The target was a bacterial thioredoxin-dependent peroxiredoxin, an enzyme that reduces peroxides. Its site combined a helical surface with neighbouring loops, and the binder was a helical miniprotein of 65 residues.

Target sequence: MTKRFWFSRLGVVVTLLAVLTSGATAADTPKVADEAKDFELSALGGEKVKLSKLTGAGPVVLVVLRGYPGYQCPLCTKQVAELVGRADDFKKAGAQVVLVYPGPAEKLKEHADEFVKGKNVPANFTFLLDPDYAFTNAYNLRWDAKNETAYPSTFVIDGKRKIVFATVSKTHGGRAKVEDVLKAIPMK

Starting binder: QTAYDIYKQFAKDKLEKKGDKEFKKLIKDKNEDKIYEIMKEYFSKNYPPDDAEEILKEIREYYNQ

On the target, P74, L75, T77, K78 and A81 formed a largely nonpolar helical patch with one positive charge, near the loop residues R66, Y71 and H172. Below, residues numbered 66 or higher belong to the target, and lower ones to the binder. All structures and outcomes were computed, not measured. Each round was made from and compared with the reference, the best design up to then.

Round 1 tried F10W+F43W+Y47R. F10, in helix 1, lay against P74 and T77, the loop residue Y47 covered Y71 and P74, and F43, in helix 3, had no steady contact. The variant was far less likely to bind, by the model, and had no reliable pose. Added bulk or the loss of a ring beside P74 may have spoiled the fit.

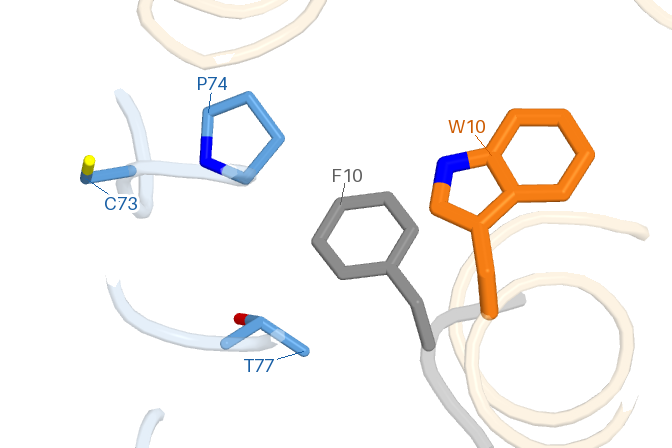
F10W on the earlier pose near C73, P74 and T77, with the old side chain gray, the new one orange and target residues blue. In every panel, a dashed line is a polar contact in that particular model; the text goes by what most predictions agree on, which may be fewer bonds.

Round 2 made I6L+E54F+I55N. I6, in helix 1, grazed K78; in helix 4, E54 touched L75 and G173, and I55 rested on P74, L75 and K78. The modelled interaction became much weaker, with no clear placement. A polar asparagine plausibly suited the nonpolar patch poorly.

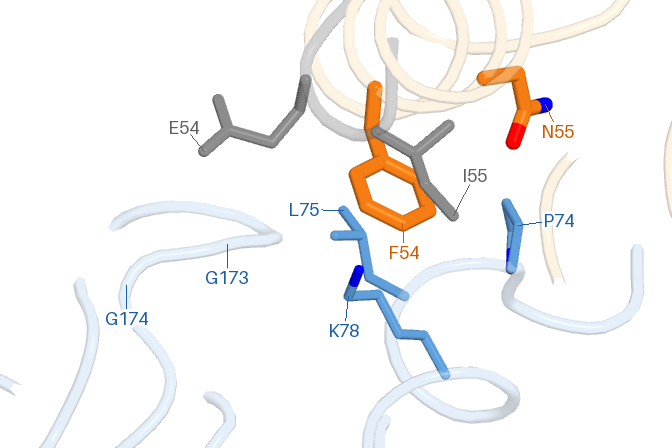
E54F and I55N near P74, L75, K78 and G173.

In round 3, F10Y+Y47V changed two rings that met P74. The modelled interface deteriorated, and the pose became uncertain. Valine was probably too short to span Y71 and P74.

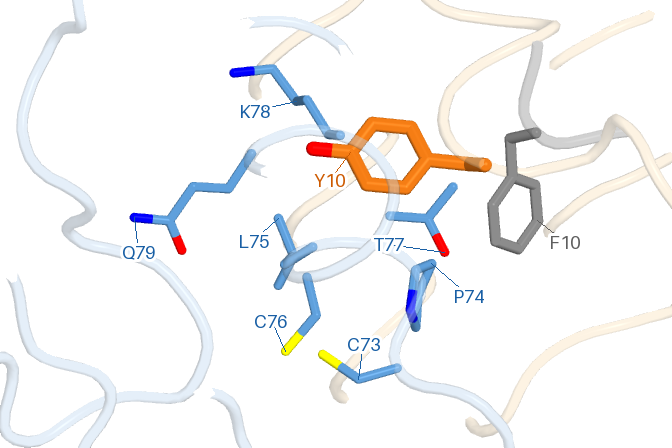
F10Y on the earlier pose near P74, T77 and K78.

Round 4 combined D51N+I55L. D51, in helix 4, formed a salt bridge with R66 and hydrogen bonds with Y71 and H172, while I55 sat on the patch. The pair was predicted to diminish binding sharply, and no dependable pose emerged. Although sizes hardly changed, asparagine lacked the charge to pair with R66, and leucine branched differently.

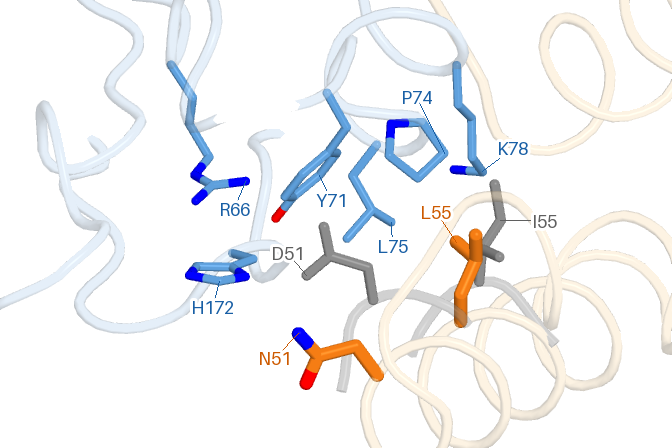
D51N and I55L on the earlier pose near R66, Y71, L75 and H172.

Round 5, F43D+Y47F, altered the noncontacting F43 and removed the hydroxyl from the ring over Y71 and P74. Predicted binding fell steeply, and the binder's position was unresolved. A charge in place of F43 may have disturbed the binder's own packing.

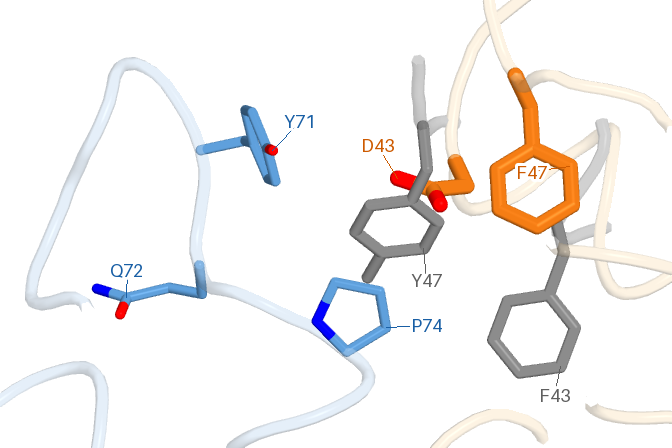
Y47F and F43D on the earlier pose near Y71, Q72 and P74.

Round 6 introduced I6F+K8L+E58D. I6 only brushed K78, K8 in helix 1 had no lasting contact, and E58 in helix 4 formed a salt bridge with K78. The modelled interface improved greatly, and this became the reference. In a shifted pose, F6 lay across T77, K78 and A81, and binder Y7 reached K78. L8 made no steady contact, D58 just skimmed K78, and binder Q9 left A81. Helix 1 seemed better seated, though no single mutation could be credited.

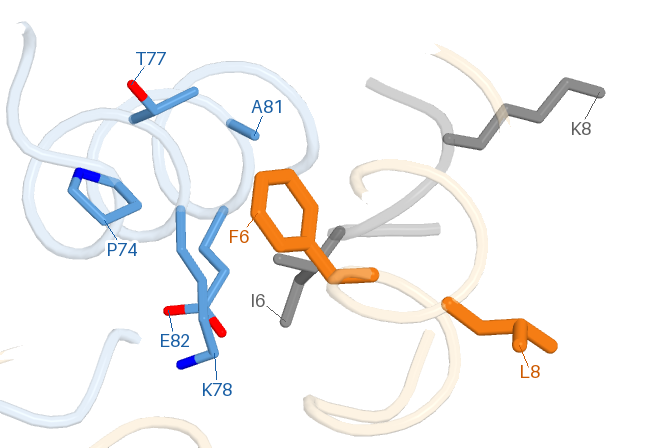
I6F and K8L near T77, K78 and A81.

Round 7 tested Y42V+L56M, in helices 3 and 4, where neither residue steadily touched the target. The modelled interaction weakened. The replacements stayed out of contact too, and D58 even gained a salt bridge with K78, so the contacts offered little explanation.

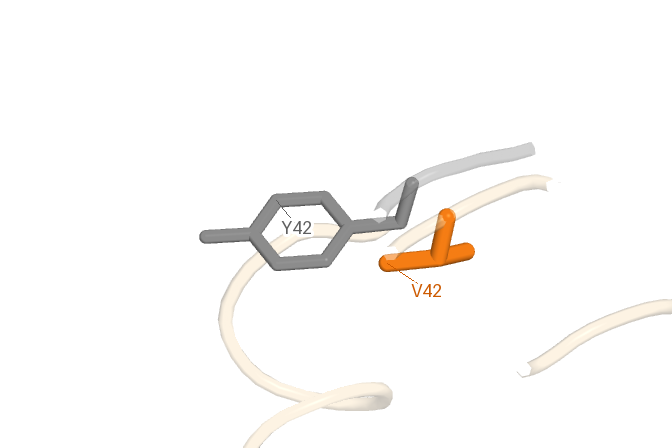
Y42V, with no target residue near enough to draw.

Round 8 paired F6I+I38T. F6 covered T77, K78 and A81, while I38, in helix 3, was off the interface. This design was more likely to bind, by the model, and became the reference, retaining K8L and E58D. The restored I6 kept the ring's partners, and T38 made no steady contact. Y7 and F43 now met P74, K17 paired with E114, and D50 moved away from the like-charged E148. The smaller side chain may have let the binder settle around P74, or T38 may have acted indirectly.

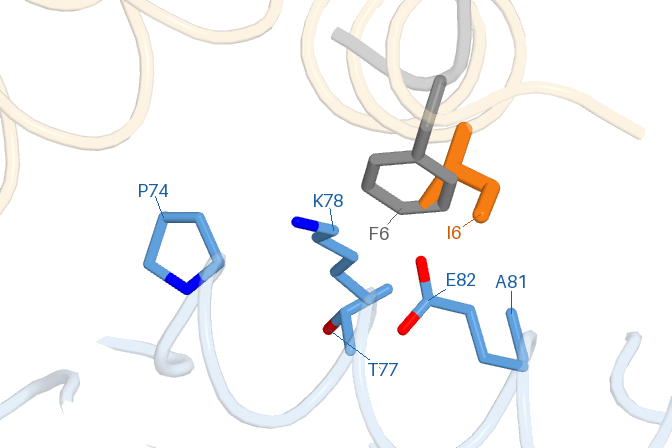
F6I near T77, K78 and A81.

Round 9 applied Y7M+F43I+E54K. Y7, in helix 1, contacted P74 and K78, F43 touched P74, and E54 leaned on L75. The modelled interface deteriorated badly, leaving no trustworthy pose. Losing rings around P74 and adding a positive charge near a site bearing R66 and K78 were both plausible causes.

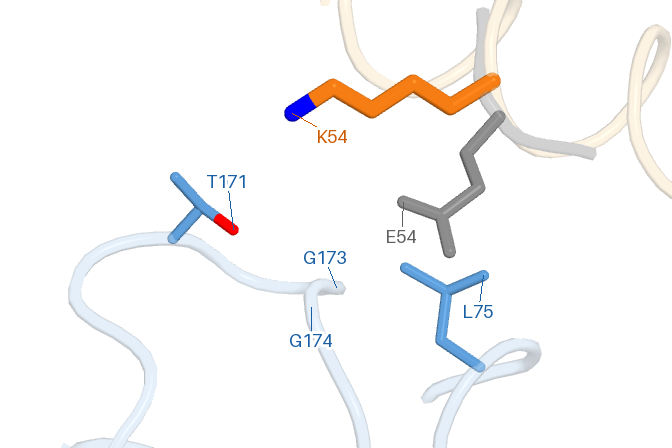
E54K on the earlier pose near L75, G173 and G174.

In round 10, Q1L+F10M changed the N-terminal residue, which grazed A81, and the ring on P74 and T77. The mutations were predicted to diminish binding. Both replacements kept those partners, but I6 lost T77, Y7 lost P74 and K17 parted from E114. Flexible methionine perhaps braced helix 1 less well than a ring.

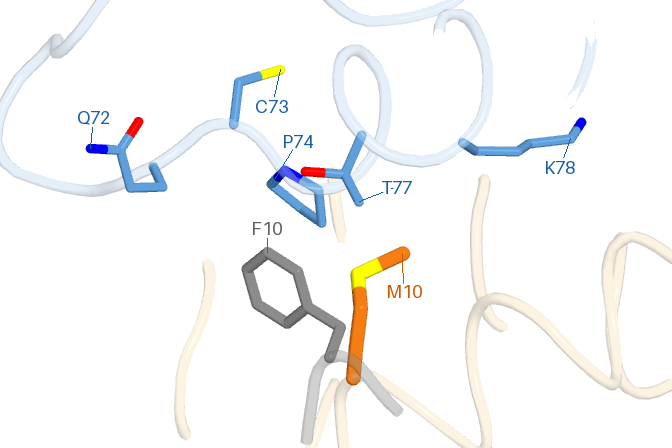
F10M near P74, T77 and K78.

Round 11, Y7R+D58P, replaced the ring on P74 and K78 and the aspartate now paired with K78. Binding became much less likely, by the model, and no pose was convincing. Arginine could have repelled K78, while proline removed a countercharge and probably strained helix 4.

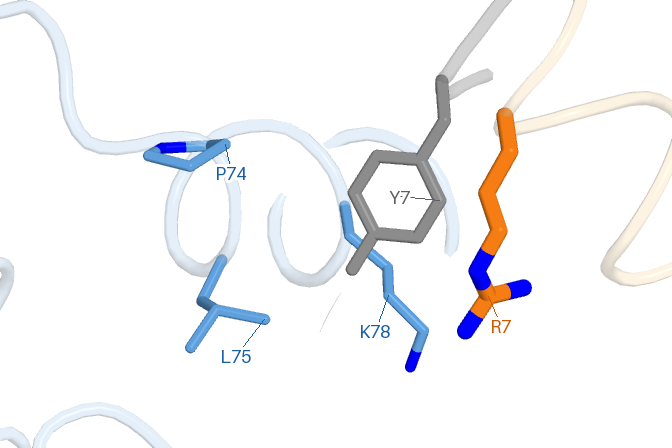
Y7R near P74, L75 and K78.

Round 12 made I6Y+D51I+E54D. I6 lay on T77, K78 and A81, D51 bonded to R66, Y71 and H172, and E54 touched L75. The modelled interaction grew far weaker. Y6 added a hydrogen bond to the K78 backbone, and I51 nestled against Y71, P74, L75 and H172, but D54 hardly reached L75 and both salt bridges of helix 4 disappeared. Nonpolar contact apparently could not replace the polar network of D51.

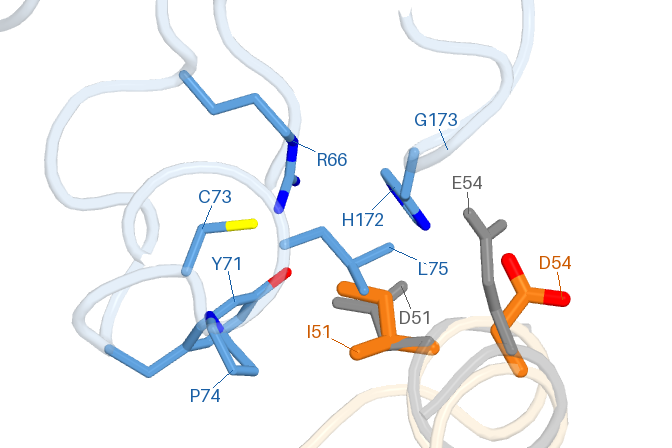
D51I and E54D near R66, Y71, L75 and H172.

Round 13 tried F10R+K17I+Y47F. F10 and Y47 both met P74, and K17, in helix 1, paired with E114. Predicted binding dropped heavily. F47 kept Y71 and P74, but I17 lost the salt bridge, and R10 abandoned P74 and T77 to lie near the like-charged K119. A charge seemed ill suited to position 10.

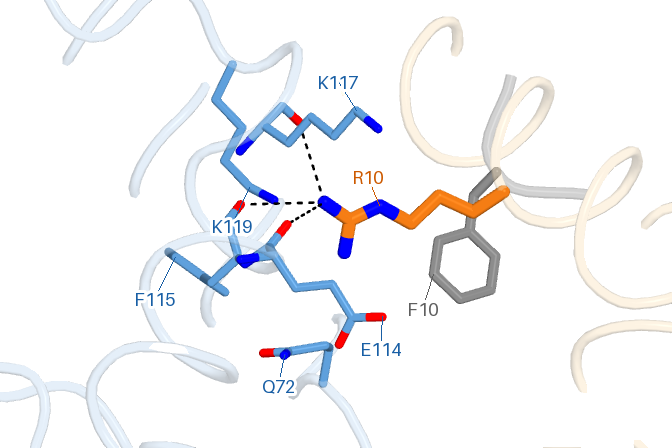
F10R near E114, K117 and K119, with the old binder laid onto the new pose.

In round 14, Y7D+F10L replaced the helix 1 rings that touched P74, T77 and K78. The modelled interface deteriorated severely. D7 formed a salt bridge with K78 and L10 kept its partners, yet A3 lost K78, I6 lost T77 and K17 lost E114. The new ion pair apparently did not repay the lost aromatic surface.

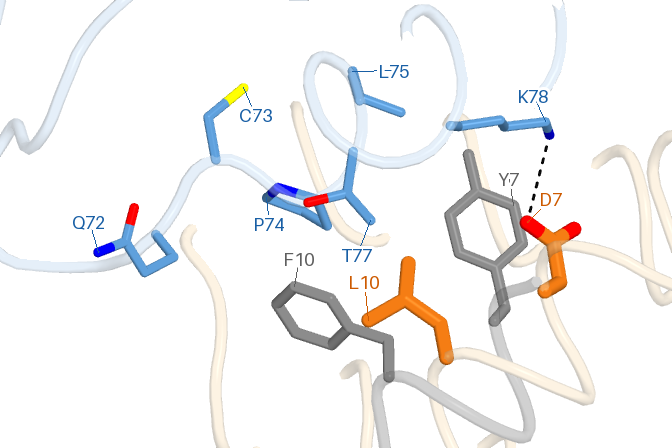
F10L and Y7D near P74, T77 and K78.

Round 15, Y7F+K17A, trimmed the hydroxyl from the ring on P74 and K78 and removed the partner of E114. The modelled interaction was essentially unchanged, and the reference stayed. F7 kept the same contacts while A17 held none, suggesting that both hydroxyl and salt bridge were dispensable.

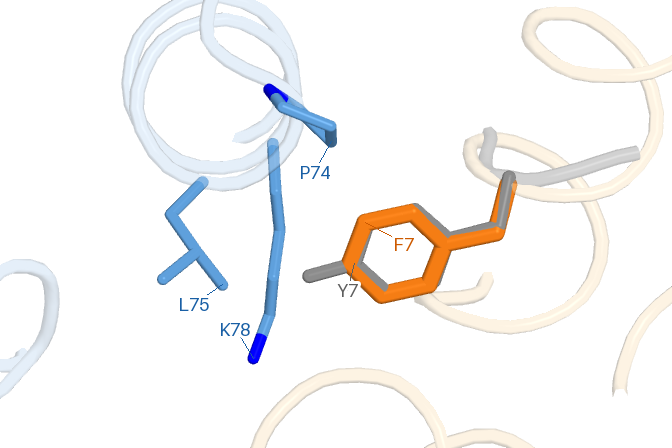
Y7F near P74, L75 and K78.

Round 16 combined F10Y+K14M+F43W. Both rings touched P74, F10 also met T77, and K14, in helix 1, skimmed Q72 and E114. The variant was about as likely to bind, by the model, and was not carried forward. Y10 added a hydrogen bond to the Q72 backbone, W43 kept P74 and M14 made no steady contact, while Y7 lost P74. These larger rings seemed tolerable, pointing toward F10W or the mutations of Y47 in rounds 1 and 3.

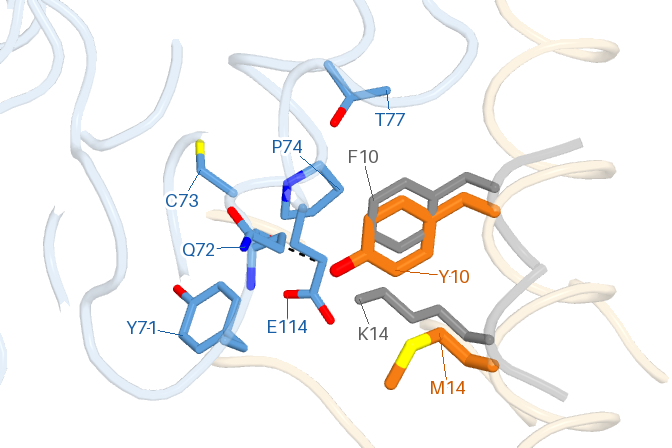
F10Y and K14M near Q72, P74, T77 and E114.

Round 17 tested Y7F+F43V+D51M, changing two rings on P74 and the aspartate bonded to R66, Y71 and H172. The set was predicted to diminish binding greatly. The pose shifted: F7 kept only P74, V43 lost contact, and M51 lay among Y71, P74, L75 and H172 without the polar bonds. Since Y7F had been tolerated in round 15, the other mutations were likelier causes.

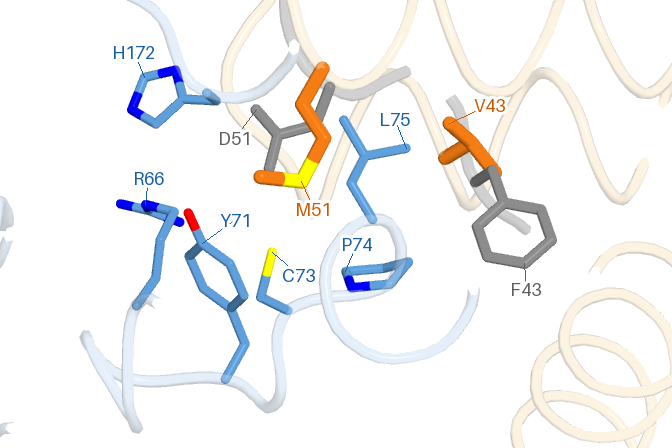
D51M and F43V near R66, Y71, P74 and H172.

Round 18 made F10L+P48L+E54T. F10 lay on P74 and T77, the loop residue P48 on Y71, and E54 on L75. The modelled interaction weakened greatly. L48 reached N147 and made a backbone hydrogen bond to Y71, and T54 kept L75, but L10 and I6 lost T77, and F43 left P74. Again, a nonaromatic residue at position 10 may have loosened the packing.

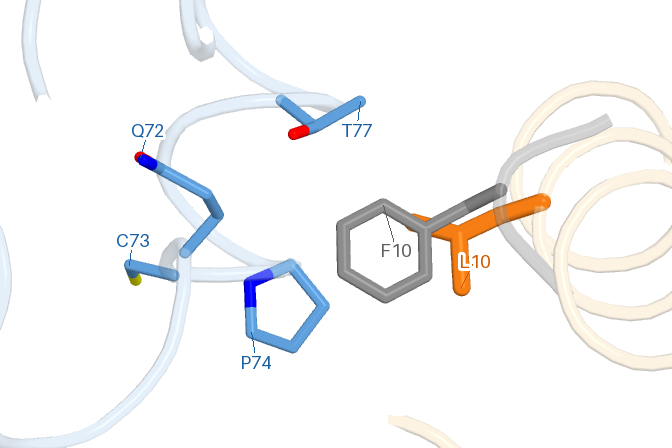
F10L near Q72, P74 and T77.

The best design came from round 8 and differed from the start by K8L+I38T+E58D. It was far more likely to bind, by the model, and its interface was predicted with confidence.

Final binder: QTAYDIYLQFAKDKLEKKGDKEFKKLIKDKNEDKIYETMKEYFSKNYPPDDAEEILKDIREYYNQ

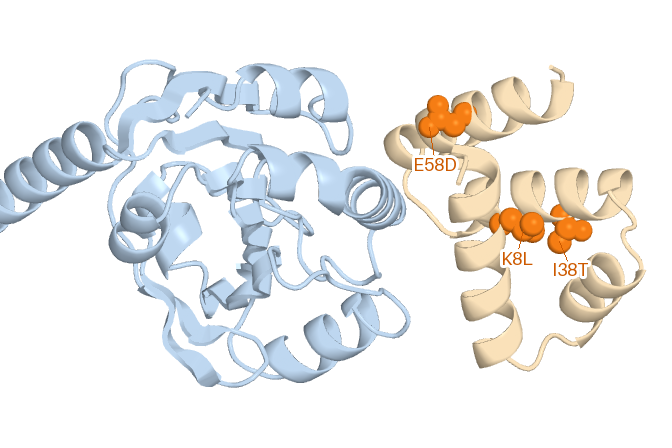
The final complex, with the target pale blue, the binder pale orange and side chains differing from the start as orange spheres.

The predictions favored aromatic rings around target P74: phenylalanine or tyrosine at binder positions 7 and 10, phenylalanine or tryptophan at 43, and tyrosine at 47, beside P48 on Y71. They also favored isoleucine at 6 over T77, K78 and A81, and at 55 over P74 and L75, with E54 against L75. Among polar contacts, D51 facing R66, Y71 and H172 appeared central, and D58 complemented K78, whereas the salt bridge from K17 seemed optional. They disfavored exchanging the rings for aliphatic or charged side chains, neutralizing D51, and placing proline in helix 4. Because mutations always came in groups, these preferences remained inferences.